A proline caps the turn between two arginine-bearing strands of this target, a bacterial addiction module toxin of the HicA family. An aspartate and a glycine follow it, and the binder, an antibody Fv, sits over that turn.

Target sequence: MIHHLKNTPVRKLIRALEQDGFQYRKRKGSQRVYRHPDGRRVVIHYYHAKDTLPPGTLKSFLDGTKWNIDDLKRLRLRRTS

Starting design: VH: EVQLVESGGGLVQPGGSLRLSCAASGFILGNYALSWVRQAPGKGLEWVSLILRSRSYIYYADSVKGRFTISRDNSKNTLYLQMNSLRAEDTAVYYCARTAILEGGDLDYVWGQGTLVTVSS VL: DIQMTQSPSSLSASVGDRVTITCQASQDDGGPVNWYQQKPGKAPKLLIYDGDKLATGVPSRFSGSGSGTDFTFTISSLQPEDIATYYCQQLSPNQWTFGQGTKVEIK

A model of the two together, with the target as the first chain:
């Protein structure tokens, strides 16, 4: 799963969060918190929307989203076969 | 019309087992997070279990861990709760529930009508 | 686990009274808080979500406020049809925990 997103800019990750119903909550420096009404919580660290996330940070992002591979296809983060 | 309909409740002895079903209509059940919530007679609501879109994310209340198993069958558009080692305190009406973001960003919660489980000698 | 402590357990008020119910979460920033109304023999109905947002079709006399660990639900002018039990719920990534409920009756 992480391998499919290594070069994905943060702006695409944020668009996908918003499409999935996450709402921006607060900012502390480079840290931004998104919450979903179902209780999911995502913290994302970046300075510029075109940045990409390091593998460890990307894993933490994905763990917070609870996305599976079908979600990545639905949210246009991975090509459909 | 979006609906959830629970079934499979009934009378069972302590230590017994029962499987509840929650049939969904009007939506694809596998696209949503789903939960079981129970209510003992005359008591409040108690969350029981949660399953996310990914089947890898399943959670239980401490009171039912190891005894209850949530699952879903997307081909039948049905959520299940397998209840084993039943106790008198498991007596309750069991609801299934779904949450979703509506068009326009509003939140929607869909609940079934509930099914009664009675655990008694 | 998250715990939600709801108070009072019951109350009686007159039509037109302001009614206030509180919930205290055991954890700060434990997730959004919802408020439900439940009438006898019926499934719960969502009134307030994410602390202060009114669900579609819910009368404006219902409101919610609070943050952190302290949350408040208010009925600004109690109506006869508001006789019900009210519940708070906090939704974390792995638990959807309810408060104990508040039974509201008319004097």
């Amino acid at each position: 799963m992480i391998h499919h997103l290594k070069n994905t800019p943060v702006r695409k990750l944020i668009r996908a969060l918003e499409q999935d119903g996450f709402q921006y909550r607060k900012r502390k420096g480079s840290q931004r918190v998104y919450r979903h009404p179902d209780g999911r919580r995502v913290v994302i660290h970046y300075y510029h929307a075109k940045d990409t996330l390091p593998p460890g940070t990307l894993k933490s992002f994905l763990d917070g989203t609870k996305w599976n591979i079908d979600d990545l296809k639905r949210l246009r983060l991975r090509r459909t076969s | 019309e979006v609906q959830l309909v629970e079934s499979g409740g009934g009378l069972v002895q302590p230590g017994g087992s029962l499987r509840l079903s929650c049939a969904a209509s009007g939506f694809i059940l596998g696209n949503y997070a789903l939960s079981w919530v129970r209510q003992a007679p005359g008591k409040g609501l108690e969350w029981v279990s949660l399953i996310l879109r990914s089947r890898s994310y399943i959670y239980y209340a401490d009171s039912v861990k190891g005894r209850f198993t949530i699952s879903r069958d997307n081909s039948k558009n049905t959520l299940y709760l397998q209840m084993n080692s039943l106790r008198a305190e498991d007596t309750a009406v069991y609801y299934c529930a779904r949450t979703a973001i509506l068009e326009g960003g509003d939140l929607d919660y869909v609940w079934g009508q509930g099914t009664l489980v009675t655990v008694s000698s | 686990d998250i715990q939600m402590t709801q108070s009072p357990s019951s109350l009686s008020a007159s039509v037109g009274d302001r009614v206030t119910i509180t919930c205290q979460a055991s954890q700060d920033d434990g997730g959004p808080v919802n408020w439900y109304q439940q009438k006898p023999g019926k499934a719960p109905k969502l009134l307030i979500y994410d602390g202060d947002k009114l669900a579609t079709g819910v009368p404006s006399r219902f409101s919610g406020s609070g943050s952190g660990t302290d949350f408040t639900f208010t009925i600004s002018s109690l109506q006869p049809e508001d006789i019900a039990t009210y519940y708070c719920q906090q939704l974390s990534p792995n638990q959807w925990t309810f408060g104990q409920g508040t039974k509201v009756e008319i004097k």

All structures and binding effects here come from computer models, and none is measured. Numbering runs sequentially along each chain shown, rather than by an antibody scheme. Binder residues are marked heavy-chain or light-chain, and the rest belong to the target.

At the outset, the heavy-chain CDR-H3 and light-chain CDR-L3 loops meet the target's turn, P37, D38 and G39. CDR-L1 and CDR-L2 face the basic strands carrying R25, R35 and R41, while CDR-H2 reaches K66, N68 and D71. Each candidate is made from, and compared with, the parent sequence, meaning the best design so far.

## Candidate 1

Light-chain G30, in CDR-L1, only grazes the target's R35. What does G30R do?

Prediction: The edit is harmless, and the parent sequence stays. The arginine makes a backbone hydrogen bond to R35 and lies against the like-charged R41, while light-chain D29 loses its salt bridges to both. Light-chain D50 picks up R35, so gains and losses may cancel.

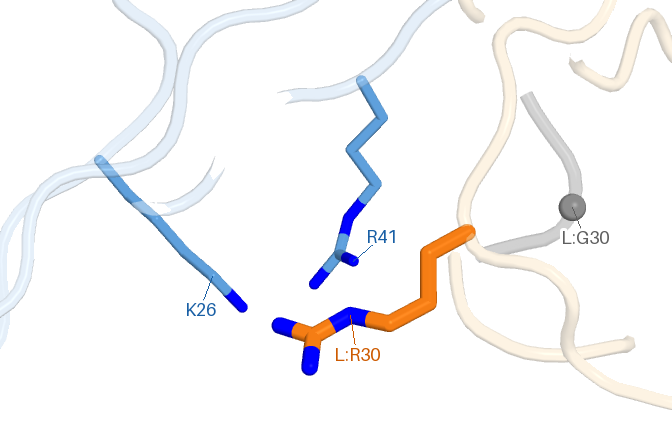
Light-chain G30R near the target's K26 and R41, with the old side chain gray, the new one orange and target residues blue. Dashes in these pictures mark polar contacts in a single prediction; the discussion ignores those that don't recur across predictions.

## Candidate 2

Light-chain L91, in CDR-L3, rests against D38. What happens when L91A shortens it?

Prediction: Neither gain nor loss results, and the edit is dropped. Alanine gives up D38 but makes a backbone hydrogen bond to R35, and heavy-chain L52 now touches D38. The leucine's bulk seems dispensable.

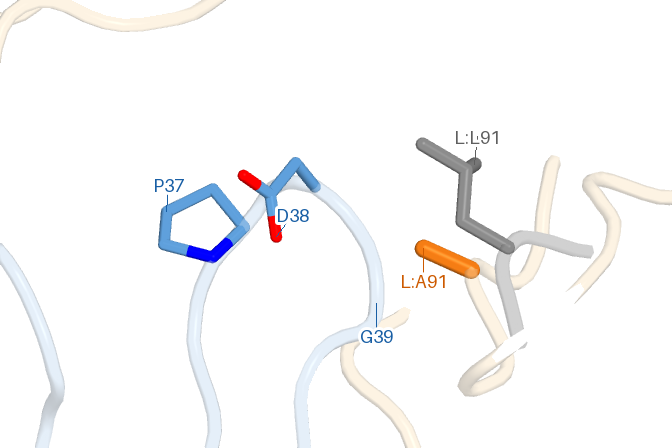
Light-chain L91A beside the target's P37, D38 and G39.

## Candidate 3

Heavy-chain S54, in CDR-H2, touches N68, and light-chain L91 touches D38. How does heavy-chain S54L/light-chain L91N fare?

Prediction: The pair is predicted to be harmful and is set aside. The model cannot place the binder reliably, so no contacts explain the loss, and either edit could be responsible.

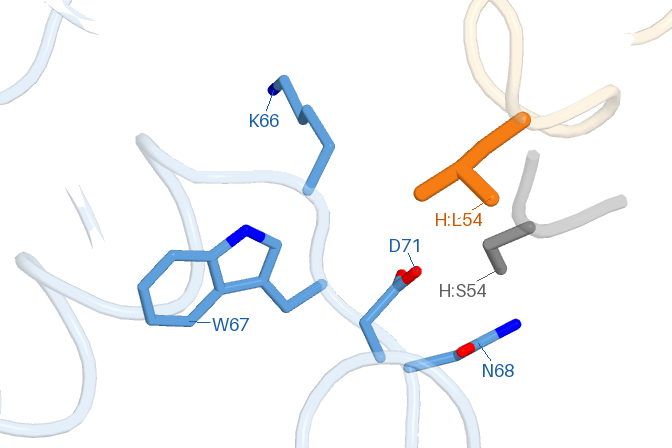
Heavy-chain S54L with the target's K66, W67, N68 and D71.

## Candidate 4

Light-chain S92, in CDR-L3, brushes D38 and G39. What follows from S92K?

Prediction: This is a predicted loss, and the parent sequence stands. Again the binding arrangement is uncertain. A long, positive side chain may fit poorly by a turn flanked with arginines, though no contacts confirm this.

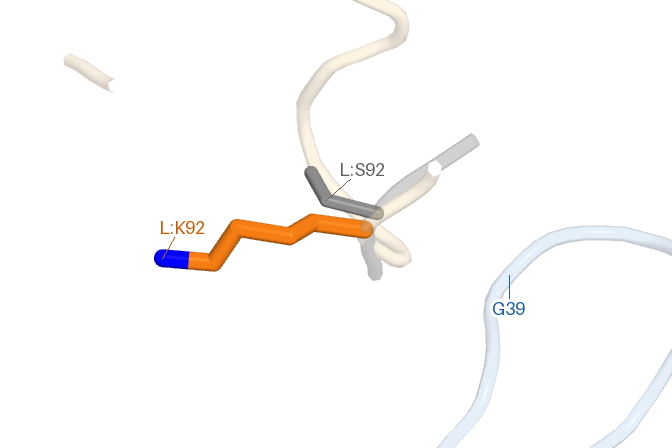
Light-chain S92K near the target's G39.

## Candidate 5

Heavy-chain Y57 in CDR-H2 lies against K66, and heavy-chain I101 in CDR-H3 against P37. Light-chain P32 in CDR-L1 covers P37 and G39, while light-chain S92 skims D38 and G39. What comes of heavy-chain Y57N/I101V with light-chain P32F/S92G?

Prediction: Together they are predicted to be helpful, and this becomes the parent sequence. The asparagine keeps the K66 contact and adds a hydrogen bond to its backbone. The phenylalanine lies against R35, the valine has no lasting contact, and the glycine stays marginal.

Heavy-chain A33 and L52 also reach D38, and heavy-chain Y109 hydrogen-bonds to the backbone of P37. A closer fit around the turn may explain the gain, but no single edit can take the credit.

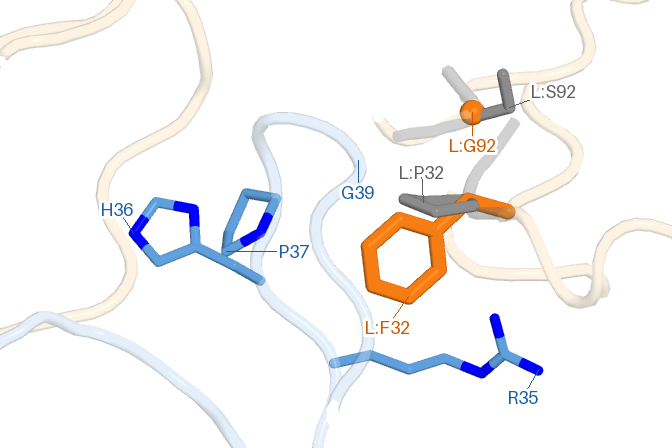
Light-chain P32F/S92G with the target's R35, H36, P37 and G39.

## Candidate 6

Light-chain N94, in CDR-L3, hydrogen-bonds to K66. How does N94W change things?

Prediction: A loss is predicted, so the asparagine stays. Tryptophan lies against R40 and K66 without that bond, and the hydrogen bonds from heavy-chain Y59 to K66 and heavy-chain Y109 to P37 also vanish. The large ring probably disturbs polar contacts worth more than its added surface.

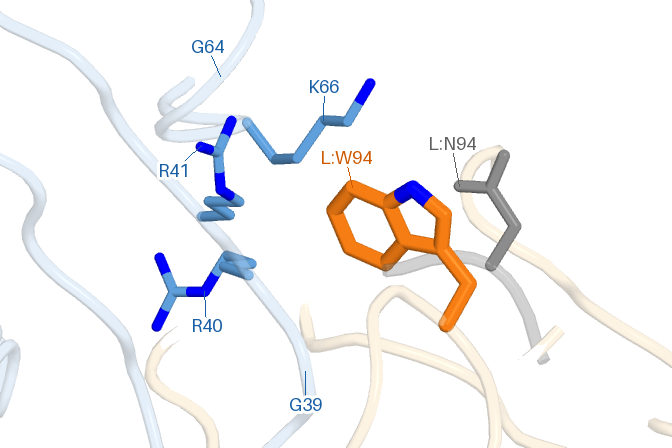
Light-chain N94W among the target's G39, R40, R41 and K66.

## Candidate 7

Light-chain G30 now sits at the fringe of R35 and R41. What is the effect of G30D?

Prediction: The edit brings a predicted gain and joins the parent sequence. Aspartate forms salt bridges with K26 and R41, makes a backbone hydrogen bond to R25, and nestles against R25, K26 and V33. Arginine here gave no gain in an earlier background, which suggests that the negative charge is what suits these basic strands.

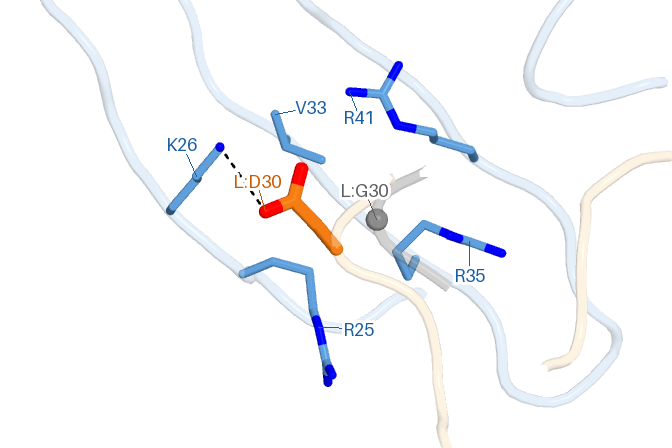
Light-chain G30D with the target's R25, K26, V33, R35 and R41, the old binder overlaid on the new pose.

## Candidate 8

Heavy-chain T99, in CDR-H3, contacts P37 and D38. Does T99V make a difference?

Prediction: It is predicted to be harmless, and threonine is retained. Valine, similar in shape but without a hydroxyl, keeps P37 and lets go of D38. Heavy-chain G105 gains a backbone hydrogen bond to Q23 as heavy-chain Y59 loses its bond to K66, apparently an even trade.

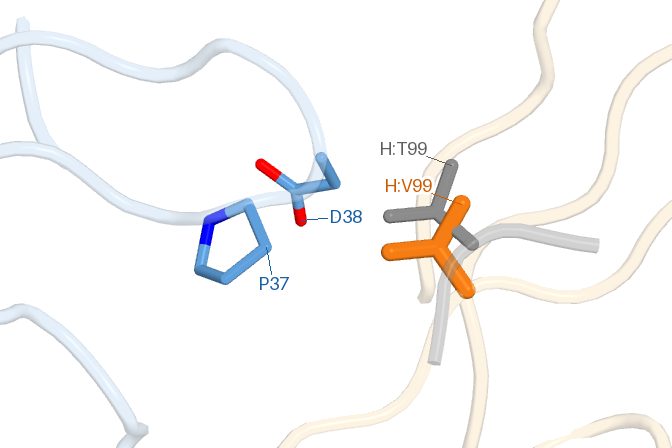
Heavy-chain T99V next to the target's P37 and D38.

## Candidate 9

Heavy-chain N57 bonds to the K66 backbone, and heavy-chain T99 touches P37 and D38. Light-chain D29 has a salt bridge with R35 and backbone hydrogen bonds to R35 and R41, while light-chain N94 now only grazes K66. How does heavy-chain N57Q/T99V with light-chain D29Q/N94D compare?

Prediction: The set is predicted to be harmful and is discarded. Heavy-chain Q57 touches K66 without the hydrogen bond, and heavy-chain V99 holds only P37. Light-chain Q29 keeps just the backbone bond to R35, and light-chain D94 finds no steady partner. Since T99V alone was harmless, suspicion falls on the other edits or on the combination.

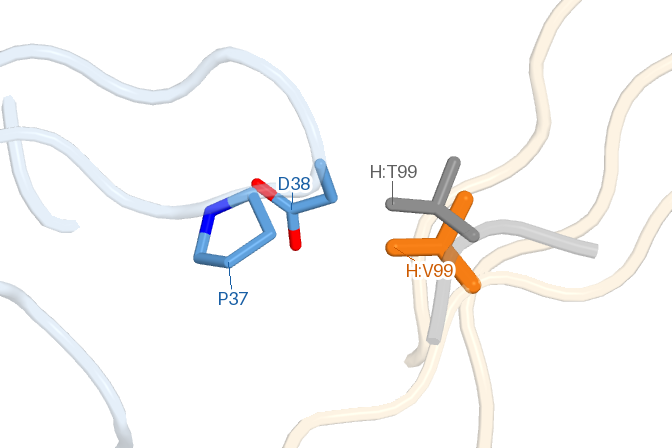
Heavy-chain T99V, one edit of this set, by the target's P37 and D38.

## Candidate 10

Light-chain D50, in CDR-L2, forms a salt bridge with R25, and light-chain L91 makes a backbone hydrogen bond to R35. What does D50E/L91D do?

Prediction: The predicted loss is large, and neither edit is kept. Glutamate bridges R25 and R35, and aspartate bridges R35 and R41, but the whole binder shifts. Heavy-chain L52 leaves R40 and heavy-chain R53 leaves R74. The new charge pairs may pull the binder out of a better overall fit, though the two edits cannot be separated.

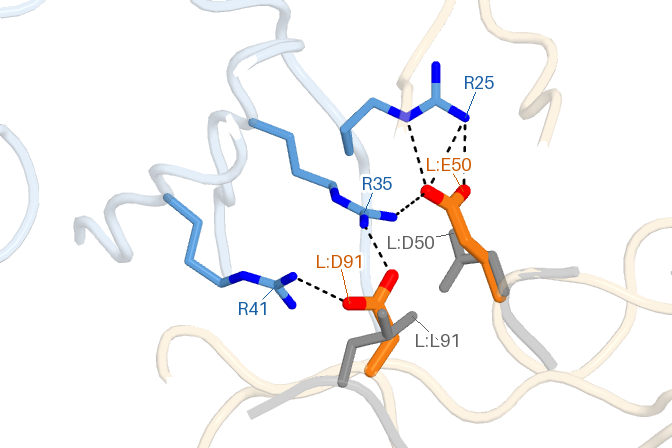
Light-chain D50E/L91D with the target's R25, R35 and R41, the old binder overlaid on the new pose.

## Candidate 11

Light-chain G31, in CDR-L1, makes a backbone hydrogen bond to R25. What is expected of G31E?

Prediction: Harm is predicted, and glycine remains. Glutamate forms a salt bridge with R35, but light-chain D29 loses its own, and light-chain D30 loses its backbone bond to R25. A side chain here seems to rearrange the loop, displacing contacts as it adds them.

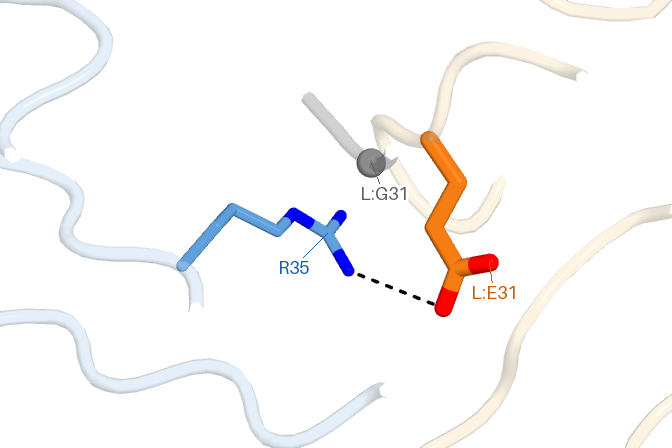
Light-chain G31E beside the target's R35.

## Candidate 12

Light-chain F32 spreads across Q23, R35, H36 and P37. How does F32I fare?

Prediction: The swap comes out harmless and is not adopted. Isoleucine keeps R35 and P37. Light-chain D29 loses its salt bridge to R35, while light-chain D30 gains one to R25. A nonpolar side chain appears sufficient here, aromatic or not.

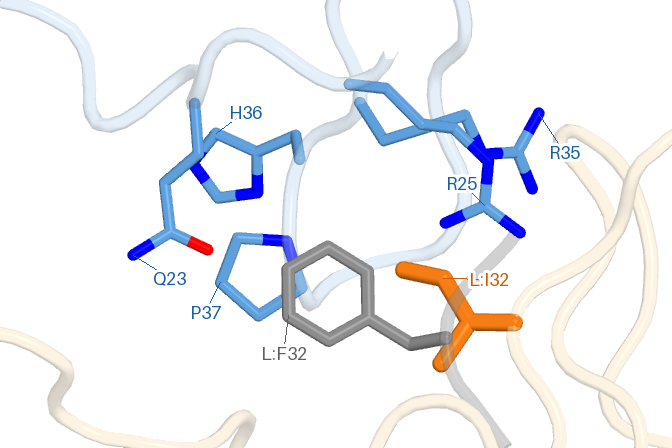
Light-chain F32I with the target's Q23, R25, R35, H36 and P37.

## Candidate 13

Heavy-chain R55, in CDR-H2, has no regular contact with the target, and light-chain L91 bonds to R35 through the backbone. What results from heavy-chain R55S/light-chain L91V?

Prediction: This pair is a predicted gain, and both edits enter the parent sequence. Valine keeps the R35 bond and also touches D38, while serine stays clear of the target. The hydrogen bonds from heavy-chain N57 and Y59 to K66 are lost. Either a snugger fit at the turn or less positive charge near a basic target could account for the gain.

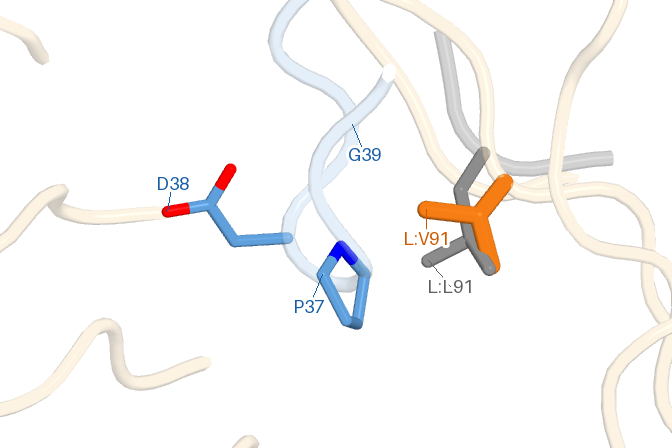
Light-chain L91V against the target's P37, D38 and G39.

## Candidate 14

Heavy-chain L107, in CDR-H3, leans on P37. What does L107V change?

Prediction: The edit is predicted to be helpful and is carried forward. Valine still meets P37 and no other contact changes, so the contacts leave the gain unexplained. The shorter side chain may simply sit more easily against the proline.

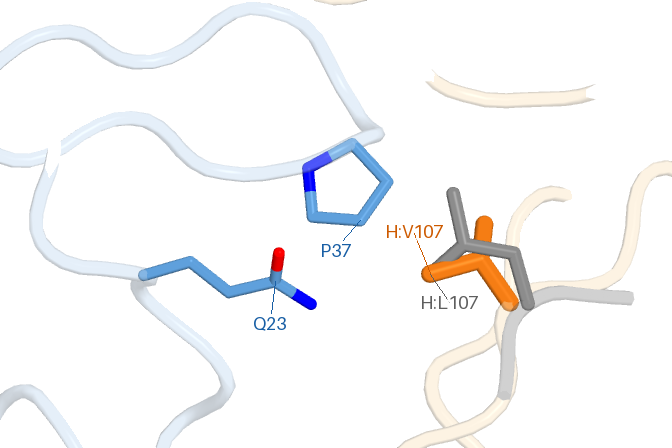
Heavy-chain L107V near the target's Q23 and P37.

## Candidate 15

Light-chain G31 now lies at the edge of R25 and R35. What happens with G31F?

Prediction: The result is a predicted loss, leaving the parent sequence unchanged. Phenylalanine lies against R41 and makes a backbone hydrogen bond to R35, but light-chain D29 loses its salt bridge and light-chain D30 pulls away from R25. With both an acid and an aromatic ring harmful here, the loop probably needs glycine's small size or flexibility.

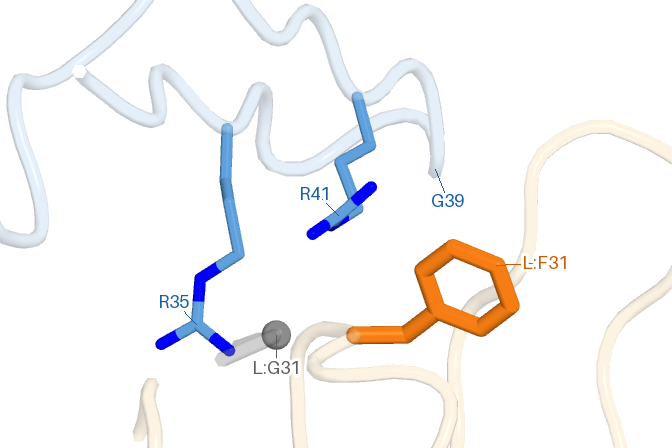
Light-chain G31F with the target's R35, G39 and R41.

## Candidate 16

Heavy-chain G30, in CDR-H1, makes no consistent contact with the target. Does G30S matter?

Prediction: It is predicted to be harmless, and the parent sequence is kept. Serine is likewise out of contact, which probably explains the lack of effect.

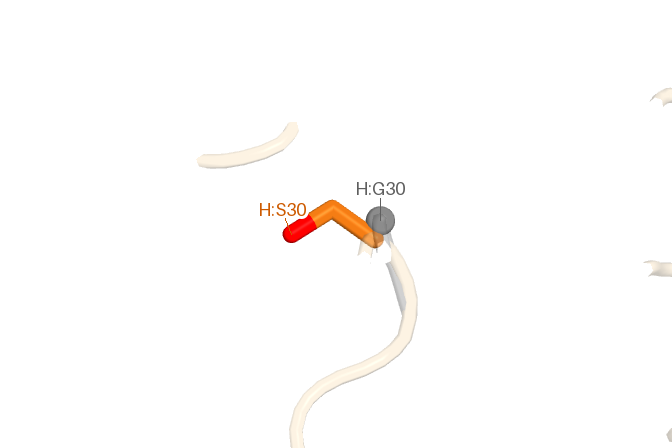
Heavy-chain G30S, with no target residue close enough to draw.

## The resulting design

The best design is candidate 14, carrying heavy-chain R55S/Y57N/I101V/L107V and light-chain G30D/P32F/L91V/S92G. Its predicted gain over the start is large, and its interface is modelled with confidence.

Final sequence: VH: EVQLVESGGGLVQPGGSLRLSCAASGFILGNYALSWVRQAPGKGLEWVSLILRSSSNIYYADSVKGRFTISRDNSKNTLYLQMNSLRAEDTAVYYCARTAVLEGGDVDYVWGQGTLVTVSS VL: DIQMTQSPSSLSASVGDRVTITCQASQDDDGFVNWYQQKPGKAPKLLIYDGDKLATGVPSRFSGSGSGTDFTFTISSLQPEDIATYYCQQVGPNQWTFGQGTKVEIK

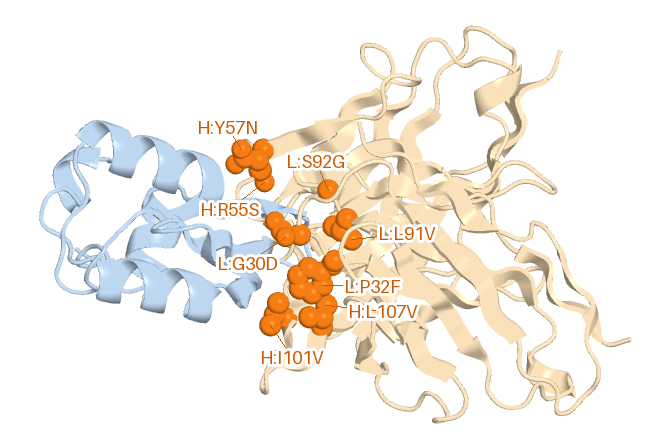
The whole final complex, with the target pale blue, the binder pale orange and side chains that differ from the start as orange spheres.

## What the target wants

The predictions favor compact, mostly nonpolar side chains around the target's P37 and D38. Heavy-chain A33, L52, T99, V101 and V107 and light-chain V91 surround this turn, and heavy-chain Y109 hydrogen-bonds to its backbone. Light-chain position 32 spans R35 and P37 and accepts phenylalanine or isoleucine.

Along the basic strands, they favor well-placed aspartates: light-chain D29 at R35, D30 at K26 and D50 at R25. On the other flank, heavy-chain R53 pairs with the target's D71 and heavy-chain N57 rests against K66, though neither position was tested alone.

They disfavor replacing light-chain G31, and putting lysine at light-chain 92 or tryptophan at light-chain 94. Extra acids are not automatically useful either: light-chain G31E and D50E/L91D both make new salt bridges yet are predicted to bind less well. The models favor negative charge where it adds to the existing fit without displacing it.